How does an antibody hold a protein surface that is greasy in one place and charged in the next? The target is the S1 RNA-binding domain-containing protein from Nannocystis, whose S1 fold is a small barrel of strands best known for binding RNA. The binder is an antibody Fv, with a heavy chain (HC) and a light chain (LC). Oily side chains on this surface reward close, nonpolar packing, yet acids and bases sit right beside them, so a binder has to match shape and charge together. Every structure and every effect on binding described here is computed by a structure prediction model: presumably a reasonable guess, but not a measurement.

Target sequence: MSEDTSLSVARADLIGERVLARVTRVEHYGLYLRHEDIAILVLIPDVSLEPIDLRARYRVGDEVEVRIVRYVAEHGLFKGSLVA

Starting design, the first template: VH: EVQLQQSGPELVQPGASVKISCKTSGYTFTRYAMHWVKQSHGKSLEWIGGIIVKNGKTSYKQSFKDKATLTVDKSSSTAYMELNSLTSEDSAVYYCATHDFDYWGQGTLVTVSA VL: DILLTQSPAILSVSPGERVSFSCRASQSVYKGLHWFQQRINGSPRLLIEYAFLHGSGIPSRFSGSGSGTDFTLTINSVESEDIADYYCQQRQYKPFTFGSGTKLEIK

Co-folded model of the target and the binder:
Amino acid sequence: MSEDTSLSVARADLIGERVLARVTRVEHYGLYLRHEDIAILVLIPDVSLEPIDLRARYRVGDEVEVRIVRYVAEHGLFKGSLVA
Amino acid sequence: EVQLQQSGPELVQPGASVKISCKTSGYTFTRYAMHWVKQSHGKSLEWIGGIIVKNGKTSYKQSFKDKATLTVDKSSSTAYMELNSLTSEDSAVYYCATHDFDYWGQGTLVTVSA
Amino acid sequence: DILLTQSPAILSVSPGERVSFSCRASQSVYKGLHWFQQRINGSPRLLIEYAFLHGSGIPSRFSGSGSGTDFTLTINSVESEDIADYYCQQRQYKPFTFGSGTKLEIK
């Protein structure tokens, strides 16, 4: 029961889907996003294939469309992509 | 399942050129970049360069700018690397690797004869 | 170019022991440091990306830590299948560079 909350069947069905998510944190290496109760990390190569300064382009609260790629259980988050 | 299948080993003479292929399957080839990496015998890995498949834009390590040429064929989902003016220092295993380096080809051995 | 210095060149441990691999960058790469495993006759396999994030299908016994210039890969209980060469890579700045590797041996 509790061990399925971060990897529930309902959450696993998001893999491959595009969702609308809000930026919660901007790091040099990636964007942290939230969609409902899931945390998503989009690493900088998955934000743009071209060079980009994330802190110049994104602010907390921005909404972005992100494709859910896979779940990373060790960190309780999904990996996402803006280029996929 | 993502797969990167590289062309077979090459035995070539100094001064020749070789073109290595990397055929991809299991993902949308045009959405990503492709990287190429050199591994000399028993030694570390060296990034050669990368190509953005959608627009063909390339980026090279400076030492490879006049050695390697990266291209793609979108219709066959295949990436290519051509190495020119081969010398014995070019003998190595060459890998293609996906956008975030999470999938690699099996490697292509290039041996430049003395 | 950013030099990545891996130490030691060889680690020799017994099964079940904890082992740590060190990678030092010549300048800050923030969290842009990644770890690969390469078994004999194999292609590199991504273990850890961005210092901490597990790659696809990577066992939980592997972990990564660090930021800036000092990075560590840890195997908390070494298994015989972990015999391999281990490389760090930075992708913060082009050209991307790799460390010279650490060979893991099992006694």

Residues are numbered sequentially along each chain as shown, not by an antibody numbering scheme.

On the target, Leu41, Leu43 and Val72 offer a nonpolar strand surface, with Tyr29 close by and Pro45 and Leu49 in the neighbouring segment. Around them lie the bases Arg70 and Lys79 and the acids Asp46, Glu50 and Glu74. Which binder side chains suit which part? Each mutant below is compared with the template, the best design so far.

## HC K57L / LC L53R

What happens when a heavy-chain CDR-H2 lysine becomes a nonpolar leucine, while a light-chain CDR-L2 leucine becomes a charged arginine?

Prediction: the double mutant is a far poorer predicted binder, and the template stays as it is. In the template, HC Lys57 forms a salt bridge with target Glu50, and LC Leu53 packs against target Val72 and His75. In the mutant, the model finds no reliable placement for either new side chain. Swapping charge for grease at one site and grease for charge at the other probably mismatches both, but the pair cannot show which substitution does more harm.

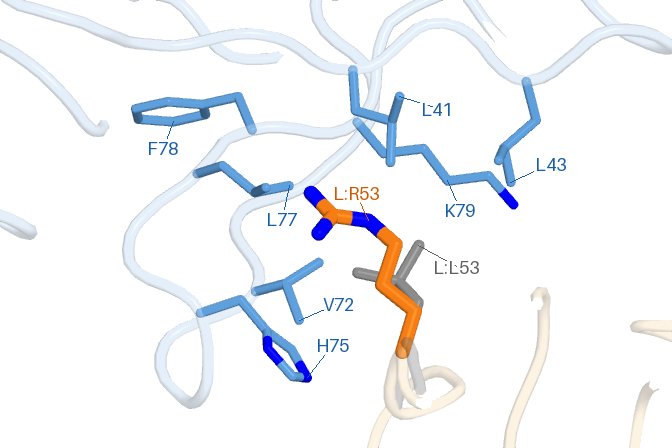
LC L53R laid onto the earlier design's pose, with the old side chain gray, the new one orange, and target residues Leu41, Leu43, Val72, His75, Leu77, Phe78 and Lys79 blue. The close-ups each come from a single predicted structure, whose polar contacts are dashed; the discussion ignores those that don't recur across predictions.

## HC H99R / LC H54R

Two histidines, one in CDR-H3 and one in CDR-L2, both become arginine. Can the longer, positively charged side chain stand in for histidine?

Prediction: the mutant is much less likely to bind, by the model, so neither substitution is kept. The side chain of HC His99 hydrogen-bonds to the backbone of target Pro45 and packs on Pro45 and Leu49. LC His54 uses its own backbone to hydrogen-bond to target Arg70, and lies against Glu74. None of this can be read with confidence in the mutant. Extra positive charge near Arg70 may contribute, though the two substitutions are not separated.

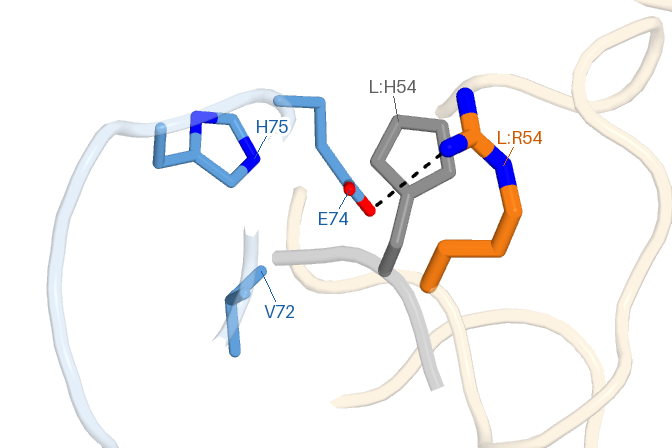
LC H54R in close-up, with target residues Val72, Glu74 and His75.

## LC F52Y

Tyrosine is phenylalanine plus one hydroxyl group. How much can that matter in CDR-L2?

Prediction: the predicted effect is strongly negative, and Phe52 stays in the template. LC Phe52 packs on target His75 and also hydrogen-bonds to it through its backbone. With tyrosine, the model gives no dependable arrangement at all. The aromatic ring is still there, so the likely trouble is the added polar group at a position that favors a purely nonpolar side chain.

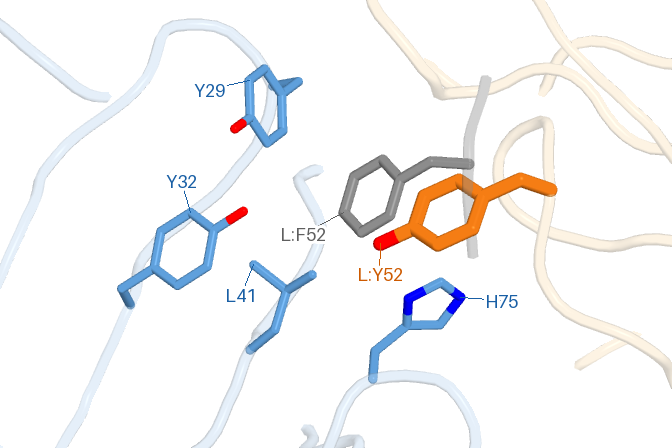
LC F52Y in close-up, with target residues Tyr29, Tyr32, Leu41 and His75.

## HC D100E

Aspartate and glutamate carry the same charge, but glutamate is longer. Does CDR-H3 register the difference?

Prediction: predicted affinity is about unchanged, and the template keeps aspartate. HC Asp100 forms a salt bridge with target Lys79 while sitting near the like-charged Asp46. HC Glu100 does both of these things too, and adds some packing on target Pro45. Since the charge is the same, the favorable and unfavorable electrostatics probably both persist.

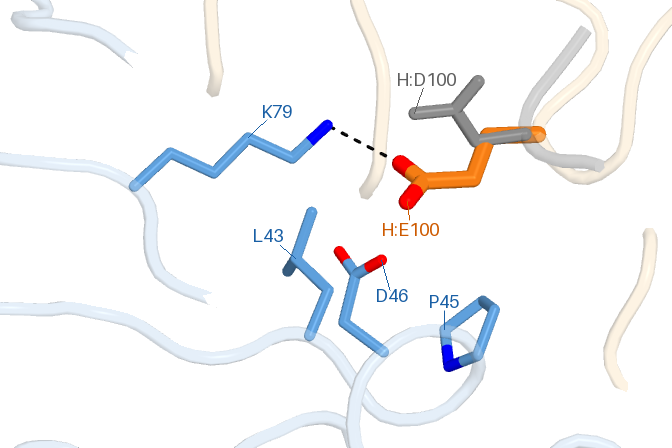
HC D100E in close-up, with target residues Leu43, Pro45, Asp46 and Lys79.

## LC Y50R / LC S56L

Within CDR-L2, an aromatic residue becomes a charged one and a small polar residue becomes a larger nonpolar one. How does the loop cope?

Prediction: the mutant is a far poorer predicted binder, and both changes are dropped. LC Tyr50 packs broadly on the target, across Tyr29, Leu43, Ile44 and Pro45, while LC Ser56 packs on Arg70. The model cannot place the replacements reliably. Losing the aromatic ring from a largely nonpolar patch is a plausible cause, but S56L comes along with it and may share the blame.

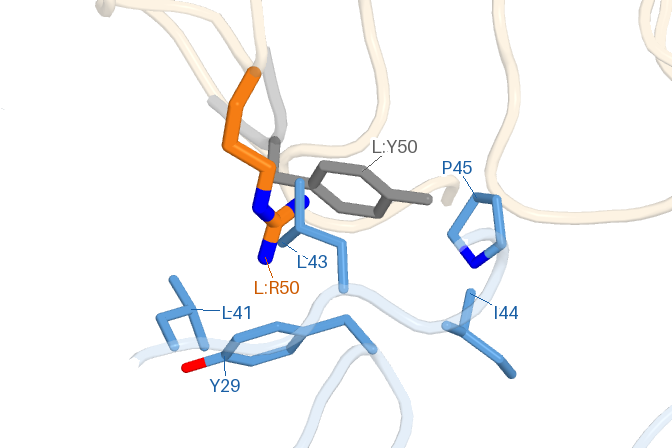
LC Y50R in close-up, with target residues Tyr29, Leu41, Leu43, Ile44 and Pro45.

## LC S56A

What if the same CDR-L2 serine loses only its hydroxyl and stays small?

Prediction: the mutant is expected to bind about as well as the template, which is left unchanged. LC Ser56 packs on target Arg70, and LC Ala56 does the same. The contact seems to depend little on the hydroxyl, as might be expected when the two side chains are so close in size.

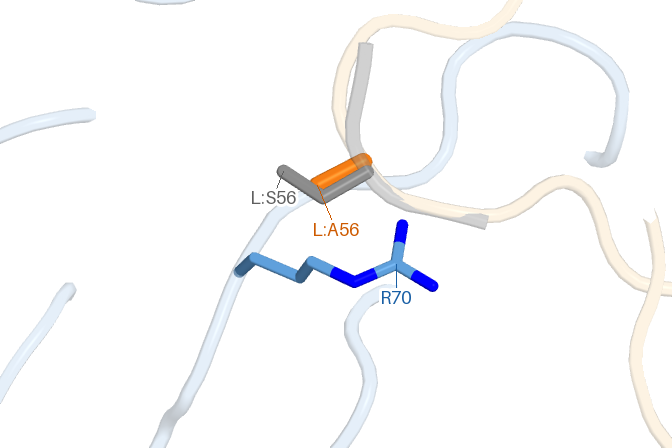
LC S56A in close-up, with target residue Arg70.

## HC H99N / LC Y30R

Here a CDR-H3 histidine becomes the smaller, neutral asparagine, and a CDR-L1 tyrosine becomes arginine. Do the two chains tolerate this together?

Prediction: the predicted effect is close to neutral, and neither substitution is carried forward. HC His99 loses its hydrogen bond to the backbone of target Pro45, and HC Asn99 only grazes Pro45 and Leu49. LC Arg30, like LC Tyr30 before it, packs on target His28. The heavy-chain contacts clearly thin out, yet the overall prediction hardly moves. One substitution may be offsetting the other, but the pair alone cannot tell us.

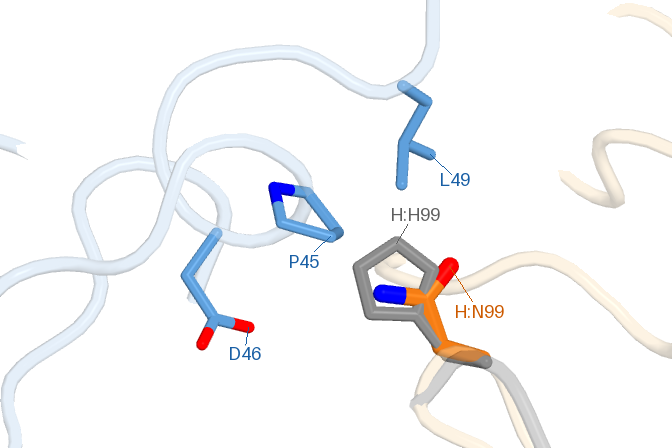
HC H99N in close-up, with target residues Pro45, Asp46 and Leu49.

## LC Y30G

Now the CDR-L1 tyrosine is changed alone, to glycine, which has no side chain to offer. What becomes of this edge of the interface?

Prediction: the substitution is predicted to strengthen binding, and Gly30 joins the template. LC Tyr30 packs on target His28, whereas LC Gly30 makes only slight contact with it. Its neighbours take over: the backbone of LC Lys31 now hydrogen-bonds to His28, and so does LC Gln92. Removing a bulky side chain probably makes room for these closer polar contacts.

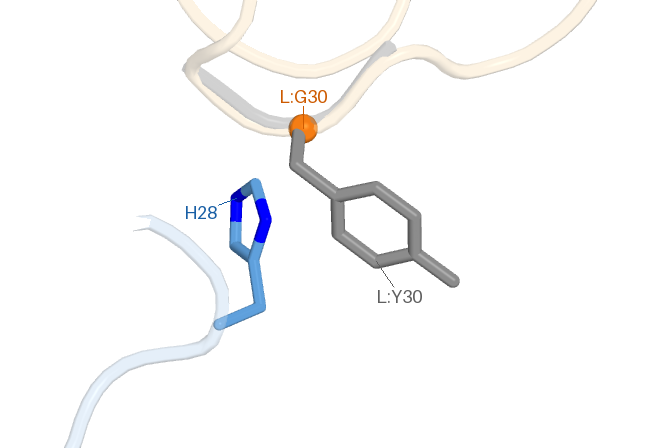
LC Y30G in close-up, with target residue His28.

## LC K31R

Next door in CDR-L1, lysine becomes arginine, so the positive charge is kept but the side chain is bulkier. Is that an even trade?

Prediction: predicted affinity decreases, and Lys31 remains. The listed contacts give no reason. LC Arg31 retains the backbone hydrogen bond to target His28 and the packing on Tyr29, and on the other chain HC Asp100 even regains its salt bridge with target Lys79. The cause is left open.

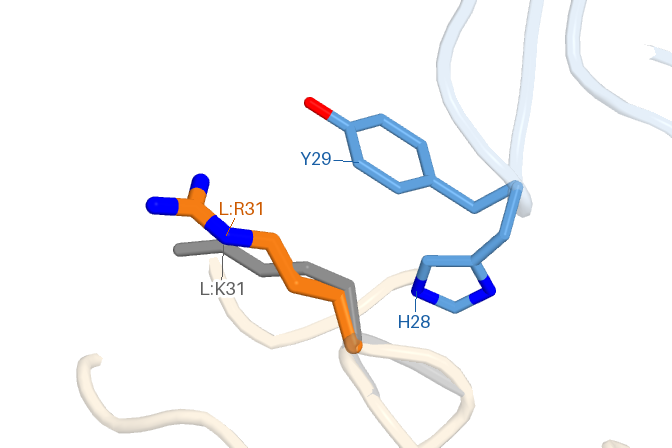
LC K31R in close-up, with target residues His28 and Tyr29.

## LC G55L / LC S56I

Two small neighbours in CDR-L2 both become large and nonpolar. Can the loop use the extra grease?

Prediction: the mutant is much less likely to bind, by the model, and the template keeps Gly55 and Ser56. LC Gly55 hardly meets target Arg70, and LC Ser56 packs on it. Once both are enlarged, their positions can no longer be trusted. Bulky nonpolar groups beside a charged arginine are a likely mismatch, although either substitution could be the main culprit.

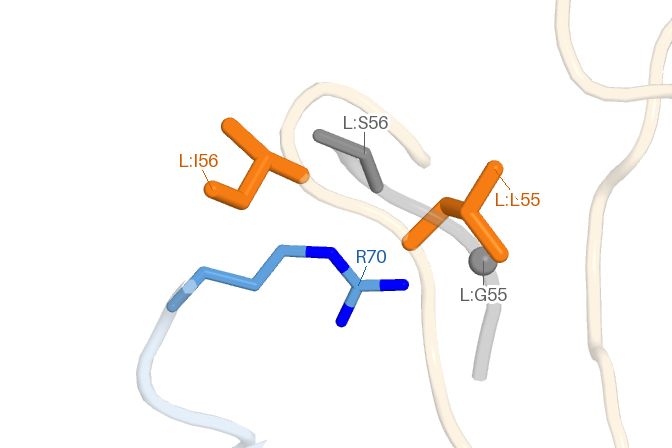
LC G55L and S56I in close-up, with target residue Arg70.

## HC R31S

In CDR-H1, a long, positively charged arginine becomes a small, neutral serine. What does the heavy chain lose or gain?

Prediction: the mutant is a better predicted binder, and Ser31 enters the template alongside LC Gly30. HC Arg31 packs on target Ala84 but lies near the like-charged Arg67. HC Ser31 has only light contact with Leu49 and Val83. Nearby, HC Tyr32 now packs on target Val83, and HC Asp100 forms its salt bridge with Lys79. Relief from the repulsion between two positive charges is the likely reason.

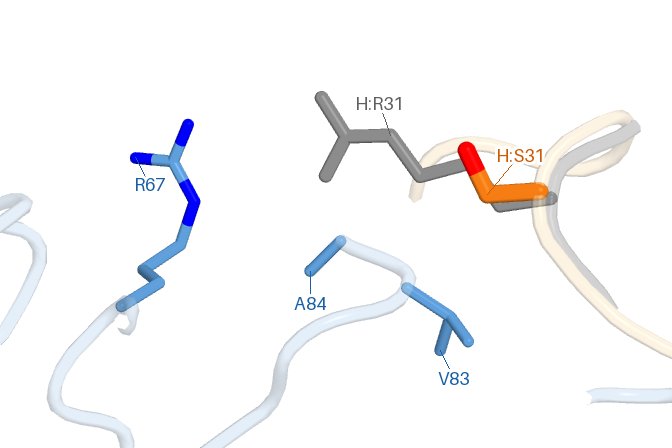
HC R31S in close-up, with target residues Arg67, Val83 and Ala84.

## HC D100K / LC F52Q

CDR-H3 reverses a charge, from aspartate to lysine, while CDR-L2 trades an aromatic phenylalanine for a polar glutamine. Where does the binder settle?

Prediction: the predicted effect is strongly negative, and the template is unchanged. HC Lys100 does find a partner, exchanging the old salt bridge with target Lys79 for a new one with Asp46, and it packs on Pro45. LC Gln52, however, has no steady contact in place of Phe52's packing on Tyr29 and His75. Elsewhere, LC Glu49 loses its salt bridge with target Arg70 and its packing on Leu43, and LC Leu53 leaves Val72. LC Lys94 and LC Phe96 pick up contacts around Glu50 and Pro51 instead. The loss of nonpolar packing at position 52 probably hurts, but the effect of D100K is not isolated.

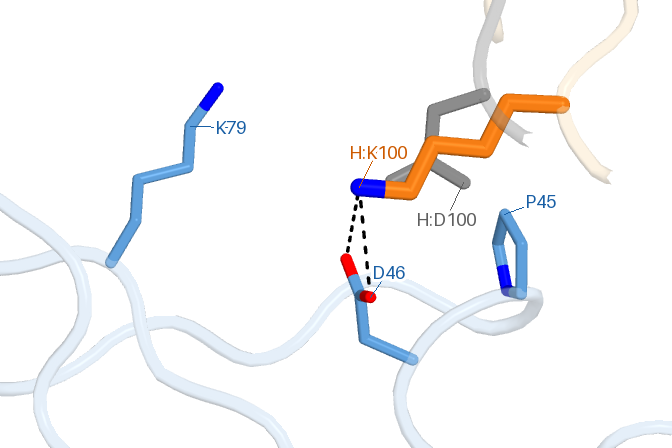
HC D100K in close-up, with target residues Pro45, Asp46 and Lys79.

## HC S31A / HC D100N

Both substitutions are now in the heavy chain: serine to alanine in CDR-H1, and aspartate to its neutral relative asparagine in CDR-H3. Is the negative charge at position 100 worth keeping?

Prediction: this pair is predicted to strengthen binding, so both Ala31 and Asn100 enter the template. HC Ala31 still touches the target only lightly, at Leu49, Val83 and Ala84. HC Asp100 has a salt bridge with Lys79 but also a like charge near Asp46; HC Asn100 gives up the first, escapes the second, and hydrogen-bonds to Asp46. Removing that repulsion may explain the gain, though the two substitutions are tested only together.

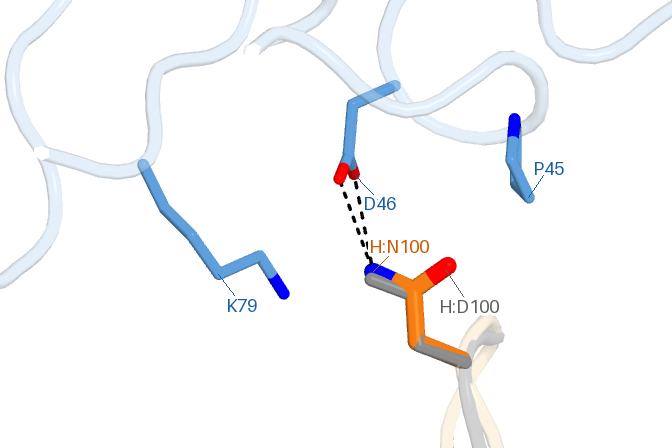
HC D100N in close-up, with target residues Pro45, Asp46 and Lys79.

## LC Y50N

The CDR-L2 tyrosine is changed again, this time by itself and to a small, neutral, polar residue. How much of its role can asparagine fill?

Prediction: the substitution is predicted to weaken binding, and Tyr50 stays. LC Asn50 still packs on target Tyr29 and Leu43 but no longer reaches Ile44 and Pro45. LC Arg91 packs on Pro45 instead, and LC Phe52 on Leu41. Against that, LC Lys31 loses its backbone hydrogen bond to His28, LC His54 its hydrogen bond to His75, and LC Leu53 its packing on Leu43. The smaller side chain probably cannot cover the patch that tyrosine covers.

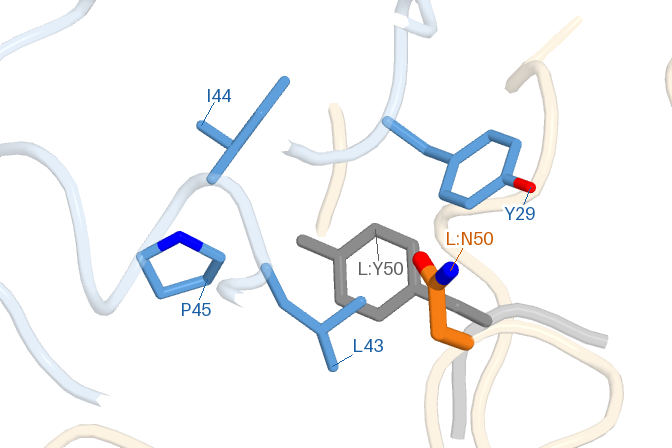
LC Y50N in close-up, with target residues Tyr29, Leu43, Ile44 and Pro45.

## LC E49R

Finally, a light-chain framework residue: glutamate becomes arginine, and the charge is reversed. Does the site care about the sign?

Prediction: the mutant is a far poorer predicted binder, and Glu49 is retained. LC Glu49 forms salt bridges with target Arg70 and Lys79 and packs on Leu43. The model has no trustworthy placement for LC Arg49. Putting a positive charge where two others already sit most likely replaces attraction with repulsion.

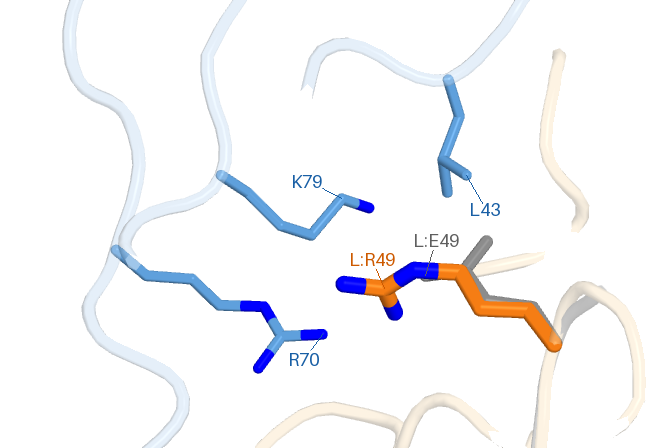
LC E49R laid onto the earlier design's pose, with target residues Leu43, Arg70 and Lys79.

The best design overall is therefore the template that carries HC Ala31, HC Asn100 and LC Gly30. It is a far better predicted binder than the starting design.

Final design: VH: EVQLQQSGPELVQPGASVKISCKTSGYTFTAYAMHWVKQSHGKSLEWIGGIIVKNGKTSYKQSFKDKATLTVDKSSSTAYMELNSLTSEDSAVYYCATHNFDYWGQGTLVTVSA VL: DILLTQSPAILSVSPGERVSFSCRASQSVGKGLHWFQQRINGSPRLLIEYAFLHGSGIPSRFSGSGSGTDFTLTINSVESEDIADYYCQQRQYKPFTFGSGTKLEIK

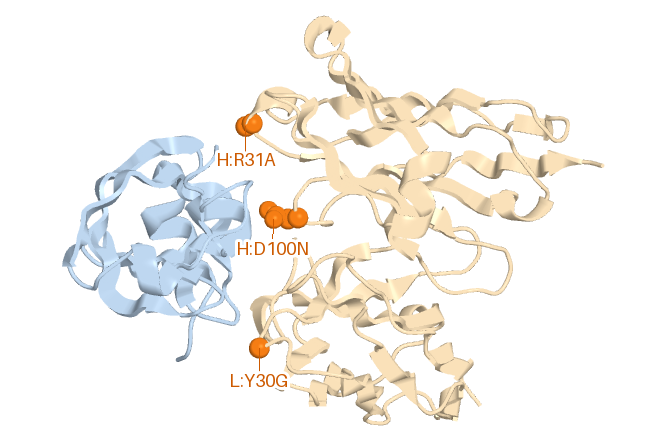
The whole final complex, with the target pale blue, the binder pale orange, and the side chains that differ from the start shown as orange spheres.

## What this target wants from a binder

The predictions favor a light chain that does most of the holding. At LC 50 they favor a broad aromatic side chain against target Tyr29, Leu43, Ile44 and Pro45: asparagine alone weakens predicted binding, and arginine fares badly in a pair. At LC 52 they favor phenylalanine, since even tyrosine is costly. LC 49 wants a negative charge to meet target Arg70 and Lys79. Nonpolar LC Leu53 suits the strand surface, though its only replacement, arginine, is tried alongside another change.

At LC 56, beside target Arg70, small residues do well, and large nonpolar ones appear only in pairs that fail. At LC 30, glycine is preferred to tyrosine, leaving target His28 to the neighbours. LC Lys31 is better left alone, for reasons the contacts do not reveal.

On the heavy chain, position 31 favors a small, uncharged side chain, away from target Arg67. At position 100, aspartate and glutamate look equivalent; neutral asparagine appears in a better design, but only together with S31A, and lysine is tested only beside a damaging partner. HC Lys57 pairs sensibly with target Glu50, and HC His99 with Pro45 and Leu49, yet neither is tested alone.

What should a designer avoid? The predictions warn against like charges facing each other, polar groups in place of LC Phe52, and bulk where the loop is small. They also suggest that a contact lost at one residue can be repaid by its neighbours, so the whole interface deserves a look before any one side chain is judged.